Nanobody design against a Nostoc TIGR04076 family protein

The target is a TIGR04076 family protein from Nostoc, possibly a single domain of it: MGTIKDIQNGDLKCYVTVVDEKGKLYEGVGATFEVCKPEKYVNKKVKMSYGLENVSDCQSSEPCGKTIEEWLITNIEIQE

The starting nanobody, numbered sequentially along its chain, is: EVQLVESGGGLVQAGGSLRLSCVASGIDFDDFLNAWYRQPPGNERDWVATITSGDTYYADSVKGRFTVSRDNAKNTLYLQMNSLEPEDTATYYCWDLMRNIWGQGTLVTVSS

Predicted starting complex, target first:
């Protein structure tokens, strides 16, 4: 459980900044675009859920068909 | 400040078993996702197994042979590998989702 401080839309995935209950800051935690909603989640206390997603592994603007399996935040539940 | 250190790799004959350990410093494994990946020689890093607060997940190639577990009191992630095959030869890496950090890896070599 933690408080979301920032959500940034990236090229291949969303990036989440969260502070846990001990005050530790975690930057750049990967998330799906489905949860990439800063107006909904920033400054909210949340519980996060994770899933294995296929993310593009192409490092150029040309499609290459490569993917890598990566665990991402796939669901965010606002807590009271 | 945060480090993951894998150990337990080595040379083992096909059909054998190994248990890998990943010890964390500066983090708490509670409620967060940890995973094992492996990189076979000359190949890409592949996902192997994942543990969350309530679930474990396995790649199809290791299901039934490998078991991931975590002892949060010791901040240690384990991978029990049974029925090892030569295709399991790889450097095995511990990963922490919340910190997006990797260990240095531990080499497992399975001989026929």
């Amino acid at each position: 459980m933690g408080t979301i401080k920032d959500i940034q839309n990236g090229d291949l995935k969303c990036y989440v900044t969260v502070v846990d209950e001990k005050g530790k800051l975690y930057e750049g935690v990967g998330a799906t675009f489905e949860v990439c909603k800063p107006e909904k989640y920033v400054n909210k206390k949340v519980k996060m859920s994770y899933g294995l997603e296929n993310v593009s592994d192409c490092q150029s603007s040309e499609p290459c068909g490569k993917t890598i399996e990566e665990w991402l935040i796939t669901n965010i539940e606002i807590q009271e | 400040e945060v480090q993951l250190v894998e150990s337990g790799g080595g040379l083992v004959q096909a059909g054998g078993s190994l248990r890998l350990s990943c010890v964390a410093s500066g983090i708490d494994f509670d409620d967060f996702l940890n995973a094992w990946y492996r990189q076979p020689p000359g190949n890409e890093r592949d996902w192997v197994a994942t543990i969350t607060s309530g679930d474990t997940y396995y790649a199809d190639s290791v299901k039934g042979r490998f078991t991931v577990s975590r002892d949060n009191a010791k901040n240690t992630l384990y991978l029990q590998m049974n029925s090892l095959e030569p295709e399991d030869t790889a450097t095995y890496y511990c990963w922490d989702l919340m910190r997006n950090i990797w260990g240095q890896g531990t080499l497992v070599t399975v001989s026929s």

All structures and binding effects described here are computational predictions, with no experimental measurement behind them.

Round 1 makes I27→V + F32→T + Y57→R in the nanobody, and the calculation disfavors the combination. In CDR1, I27 has no steady contact and F32 only grazes target Y26 and Y50, while Y57 in CDR2 rests against target W71. The variant cannot be placed reliably on the target. Losing the ring at 57 or 32 may matter, but the mutations are not tested separately. The starting design remains the parent sequence.

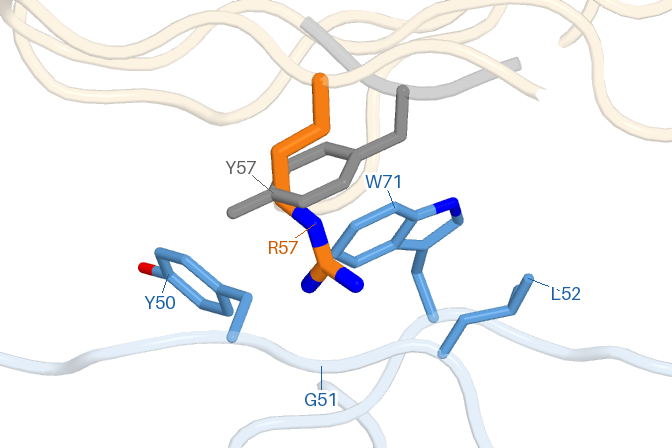
Y57→R near target Y50, L52 and W71, with the old side chain in gray, the new one in orange and target residues in blue. Throughout, dashed lines are the polar contacts of just the one model drawn; the text counts only contacts that most of the models share.

In round 2, I27→M + G54→D + L97→F gives much higher predicted affinity. L97 in CDR3 lies against target Y50 and W71, and the larger phenylalanine keeps both while reaching V29, L72 and I73, a nonpolar patch well suited to an aromatic ring. In CDR2, D54 forms a salt bridge with target K47 where glycine made no steady contact. M27, like the isoleucine before it, has no lasting partner.

Elsewhere, binder F32 settles against target D20 and M48, and binder D30 comes near the like charge of D20. Framework Y37 loses a hydrogen bond to the backbone of target E69, and framework E44 is no longer close to the like-charged target D57. F97 and D54 are plausible sources of the gain, though neither is isolated. All three mutations enter the parent sequence.

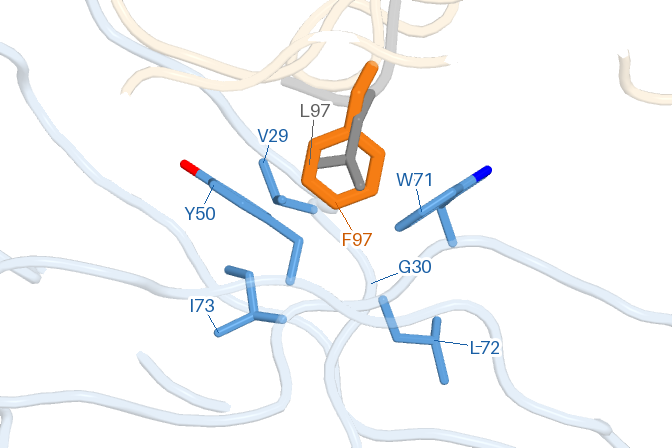
L97→F among target V29, Y50, W71, L72 and I73.

Round 3 tries T52→S in CDR2, and predicted affinity falls sharply. Threonine packs against target Y50, whereas serine, a methyl group shorter, holds no steady contact. The D54 salt bridge to target K47 also goes, as does the contact of F32 with target M48. The methyl probably helps seat the loop, and T52 stays.

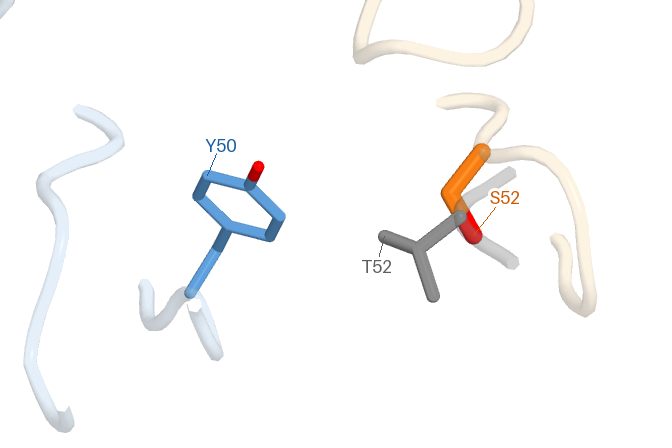
T52→S beside target Y50.

Next door, S53→G in round 4 is disfavored by the calculation. Serine only brushes target K47, but with glycine both that touch and the D54 salt bridge disappear. A more flexible backbone may hold D54 less well in place. The parent sequence is unchanged.

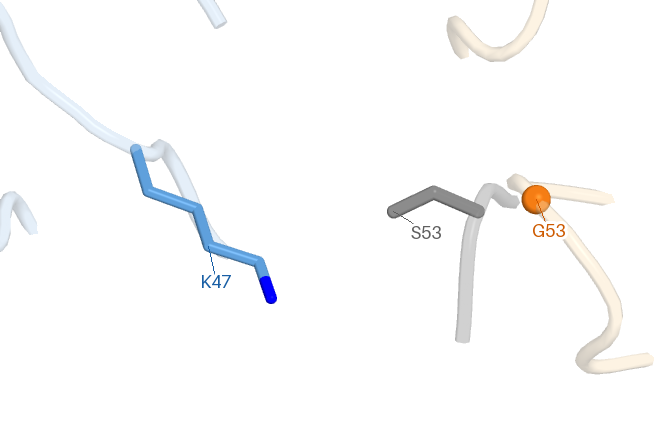
S53→G near target K47.

Round 5 introduces M98→Y in CDR3, with much lower predicted affinity. Methionine lies against target Y26 and V29, and the tyrosine variant has no dependable bound arrangement. A rigid ring with a polar tip may fit poorly where a flexible nonpolar chain can adapt. Methionine is retained.

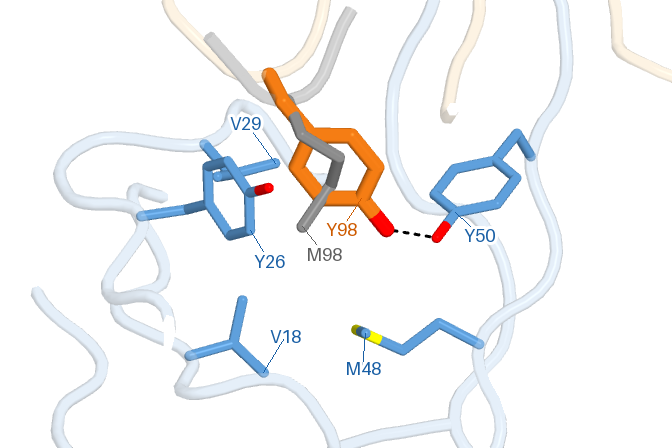
M98→Y with target V18, Y26, V29, M48 and Y50.

The calculation strongly disfavors round 6, D30→Y + Y57→T + W95→R. In the parent sequence, D30 in CDR1 hydrogen bonds to target Y26 despite the nearby negative charge of target D20, and both Y57 and CDR3 residue W95 pack against target W71. The variant's placement is too uncertain to read contacts from. Stripping two aromatic partners from W71 is a likely cost, but the blame cannot be divided, and none of the mutations is kept.

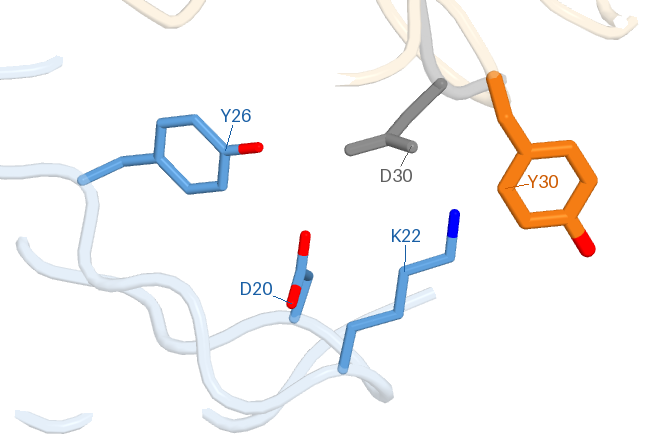
D30→Y near target D20, K22 and Y26, with the variant laid onto the parent's pose.

Round 7 combines S53→R + M98→F + R99→N, and predicted affinity is again far lower. R53 leaves target K47 and just reaches target M1. F98 keeps target Y26 and V29 and adds M48 and Y50. In CDR3, N99 still packs on target Y26, but has neither the arginine's hydrogen bond to it nor its like-charge approach to target K24. Binder D30 also loses its hydrogen bond to Y26, and F32 loses M48. Broader contact at 98 evidently does not ensure a better design, although no single mutation can be faulted here. The set is dropped.

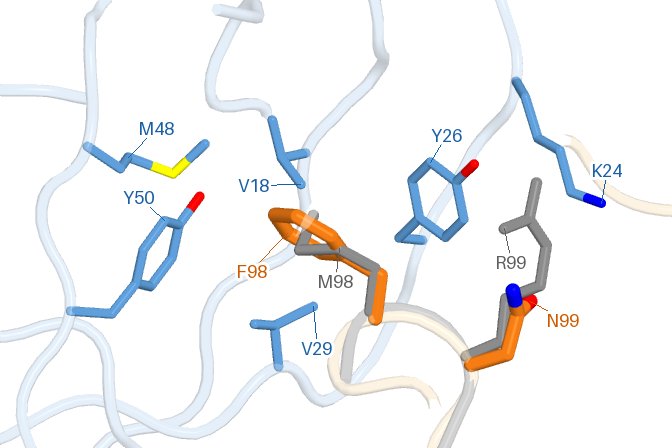
M98→F and R99→N with target K24, Y26, V29, M48 and Y50.

With W95→Y alone in round 8, predicted affinity is lower. Tryptophan packs against target W71 and tyrosine makes no steady contact, suggesting that the larger ring system is needed to span the gap. W95 stays.

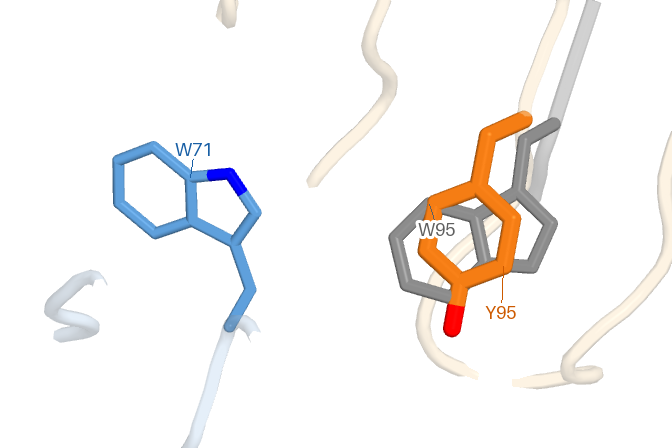
W95→Y beside target W71.

Round 9 tests S53→N, which is heavily disfavored. The light touch on target K47 is lost, binder T52 comes away from target Y50, and F32 parts from target D20 and M48. Together with the glycine result, this suggests that serine matters more for the arrangement of the loops than for its own contact. It is retained.

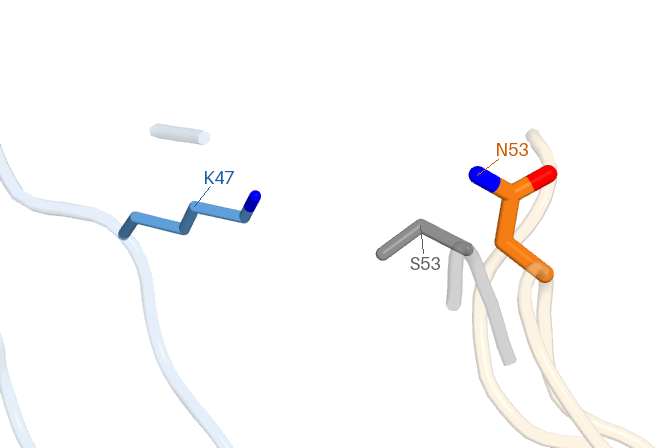
S53→N near target K47.

Round 10 changes CDR3 with W95→I + F97→W + R99→F, and predicted affinity drops steeply. These positions hold, respectively, target W71, the nonpolar patch from V29 to I73, and target Y26. No reliable complex emerges for the variant. Isoleucine may be too short at 95 and tryptophan too bulky at 97, but their effects are not separated. The parent sequence stands.

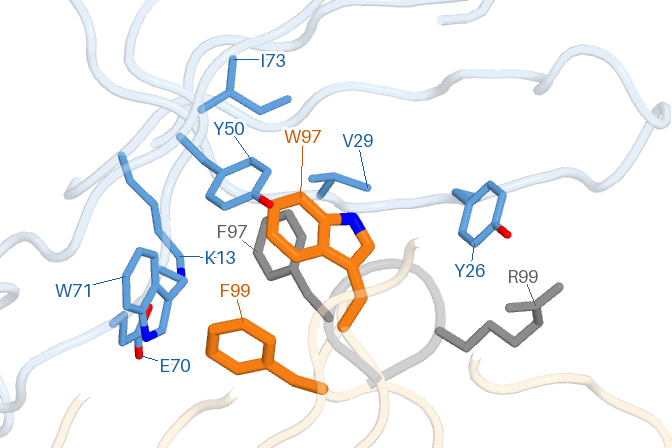
F97→W and R99→F with target Y26, V29, Y50, W71 and I73.

F97→I, in round 11, is strongly disfavored by the calculation. Phenylalanine contacts target V29, Y50, W71, L72 and I73, while the isoleucine variant finds no well-defined position on the target. Being hydrophobic seems insufficient here, and the reach and flat shape of the ring probably count. F97 is kept.

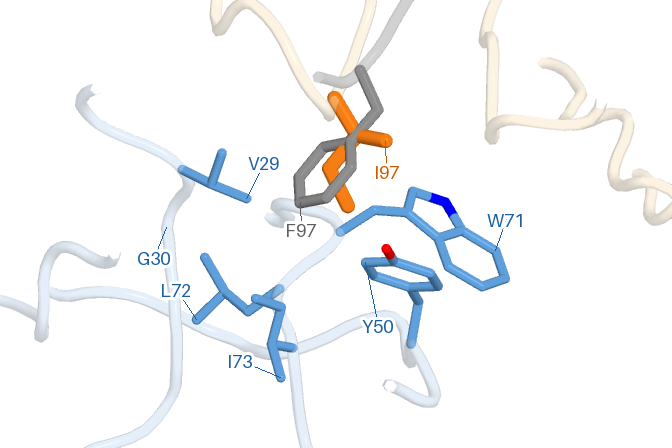
F97→I among target V29, Y50, W71, L72 and I73.

Round 12 makes M98→I, and predicted affinity is much lower. Both residues pack on target Y26 and V29, so the contacts do not explain the loss. Since tyrosine and the phenylalanine-containing variant also fare badly, the site may prefer an unbranched, flexible chain. M98 remains.

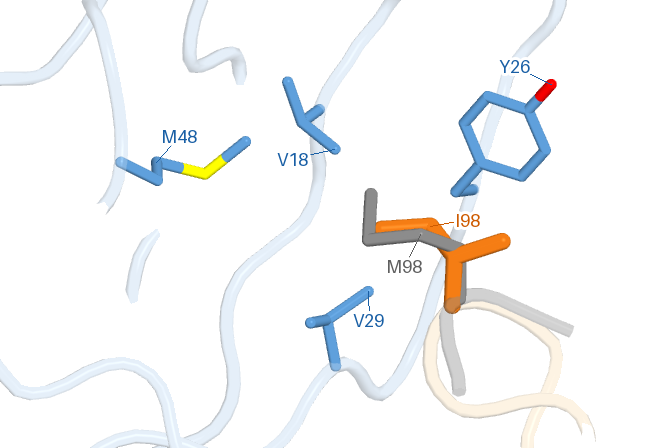
M98→I with target V18, Y26, V29 and M48.

In round 13, L33→V + D54→I + F97→Y is disfavored by a wide margin. The mutations shorten a CDR1 leucine that lies against target Y50 and W71, remove the charge paired with target K47, and add a hydroxyl to the ring in the nonpolar patch. Any of these could hurt, and the modelled complex is too uncertain to tell which does. None is carried forward.

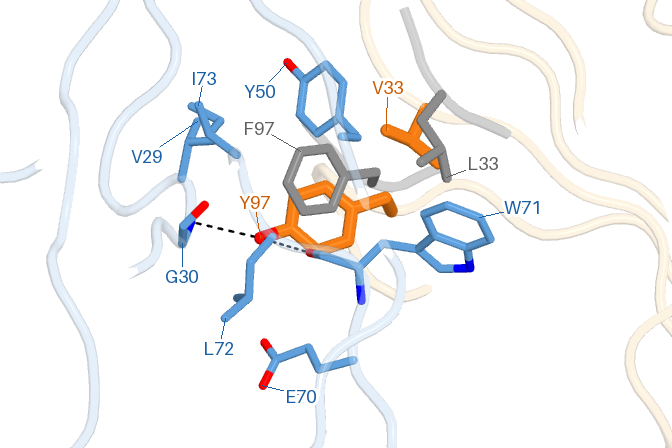
F97→Y and L33→V with target V29, Y50, W71, L72 and I73.

Round 14 brings T50→I in CDR2, and predicted affinity is higher. Threonine both hydrogen bonds to and packs against target W71, while isoleucine keeps only the packing. Added nonpolar surface against the indole appears to be worth more than the hydrogen bond. Binder M98 now also reaches target V18, Y57 leaves W71, and R99 is no longer near the positive charge of target K24. I50 joins the parent sequence.

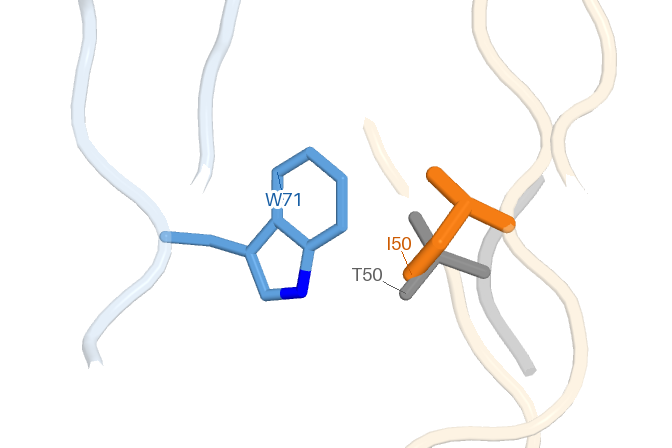
T50→I beside target W71.

Round 15 applies R99→N by itself, and the calculation favors it. Asparagine keeps the packing on target Y26 but gives up the hydrogen bond. Framework Y37 gains a hydrogen bond to target W71, while binder D30 loses its own to Y26 and framework W47 leaves target L52. Charge relief is not an evident cause, as R99 has already moved from K24; a smaller residue may simply let the nanobody settle better. The mutation was also part of the disfavored round 7, on an earlier parent, which shows how little a combination says about each member. N99 is adopted.

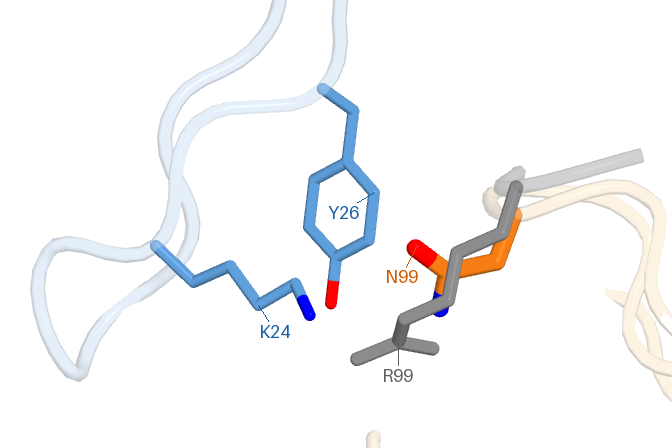
R99→N with target K24 and Y26.

D30→S in round 16 leaves predicted affinity essentially unchanged. Aspartate sits near the like charges of target D20 and E21, and serine has no steady contact. Removing that apparent repulsion brings no clear benefit, perhaps because the site is open to solvent. The parent sequence keeps D30.

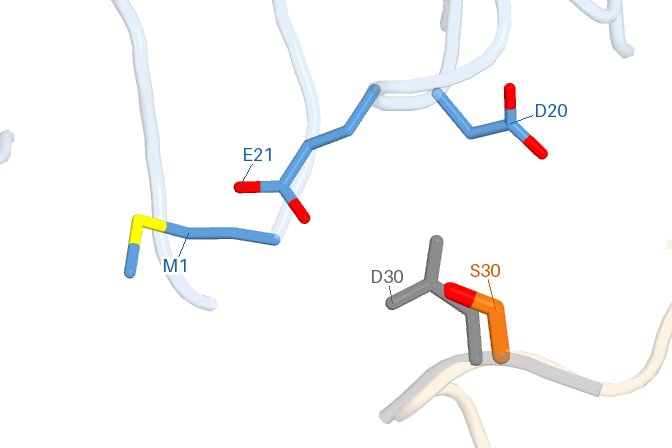
D30→S near target M1, D20 and E21.

Round 17 tries G26→A in the nanobody's CDR1, and the calculation shows no real preference. Both residues make only a glancing contact with target K24, so the added methyl seems to have little to act on. Glycine stays.

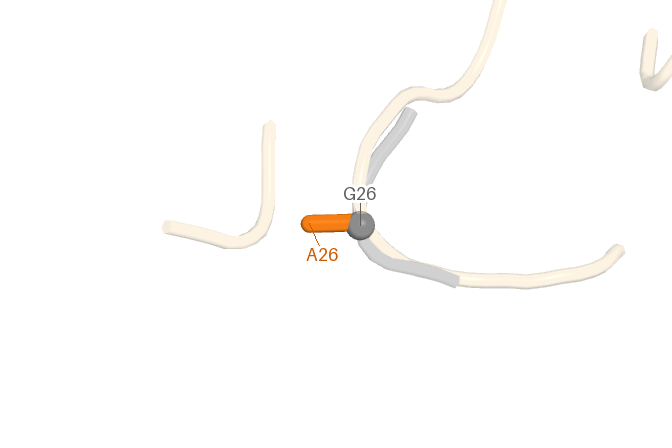
G26→A, with no target residue close enough to be drawn.

In round 18, N99→G raises predicted affinity. Asparagine packs on target Y26, which glycine hardly reaches. Meanwhile binder M27 gains packing on target K24, and F32 trades target Y26 for target G2. The progression from arginine through asparagine to glycine suggests that room or backbone freedom at 99 is more useful than a side-chain contact. G99 enters the parent sequence.

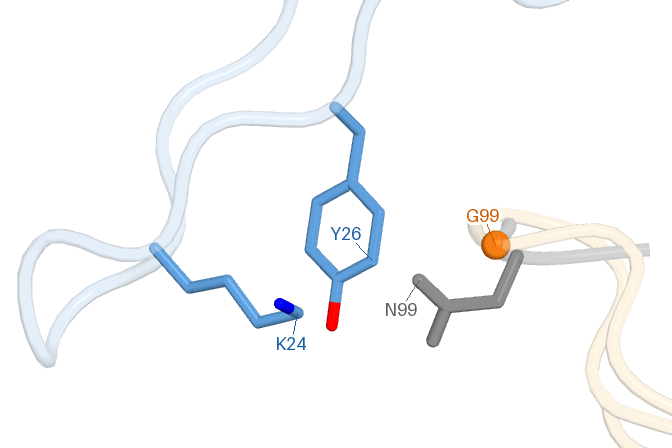
N99→G with target K24 and Y26.

Round 19 makes F97→N, and predicted affinity is far lower. A small polar amide replaces the ring that fits among target V29, Y50, W71, L72 and I73, and no credible bound arrangement results. As with isoleucine, the likely cause is failure to fill this nonpolar patch. F97 is retained.

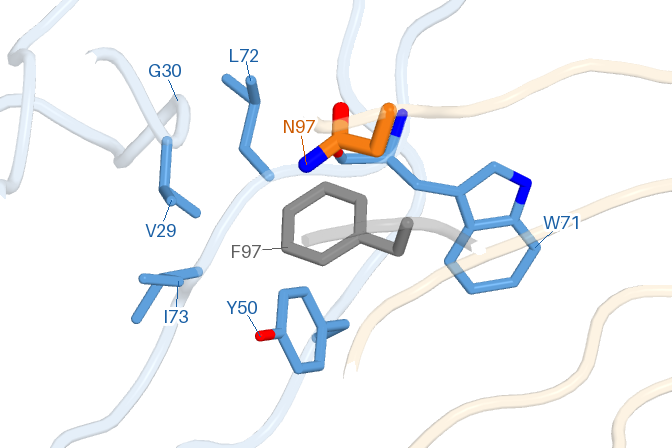
F97→N among target V29, Y50, W71, L72 and I73.

The best design is the one from round 18, carrying I27→M + T50→I + G54→D + L97→F + R99→G. Its interface is modelled with confidence, and its predicted affinity is much higher than that of the start.

Its sequence is: EVQLVESGGGLVQAGGSLRLSCVASGMDFDDFLNAWYRQPPGNERDWVAIITSDDTYYADSVKGRFTVSRDNAKNTLYLQMNSLEPEDTATYYCWDFMGNIWGQGTLVTVSS

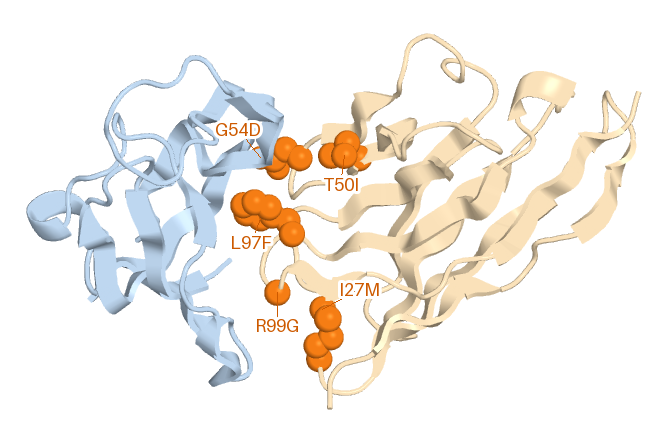
The final complex, with the target in pale blue, the nanobody in pale orange and side chains that differ from the start as orange spheres.

The predictions favor a binder built around target W71 and the neighboring V29, Y50, L72 and I73. Phenylalanine at binder position 97 spans this patch, and L33, W47, I50 and W95 surround W71, with Y37 supplying a hydrogen bond. Position 95 does better with tryptophan than tyrosine, and position 50 with isoleucine than threonine. Flexible M98 covers target V18, Y26 and V29, and position 99 is best left as glycine among the residues tried.

At the edge, the predictions favor keeping T52 against target Y50 and S53 beside the salt bridge from D54 to target K47. In the final model CDR1 adds a salt bridge from D28 to target K22, packing from M27 and F32, and hydrogen bonds from D30 and D31 to the backbone of target M1, although these contributions are not isolated. Alanine at binder position 26 and serine at 30 make little difference. The changes to avoid are smaller or polar residues at 97, rings or branching at 98, and even modest substitutions at 52 and 53.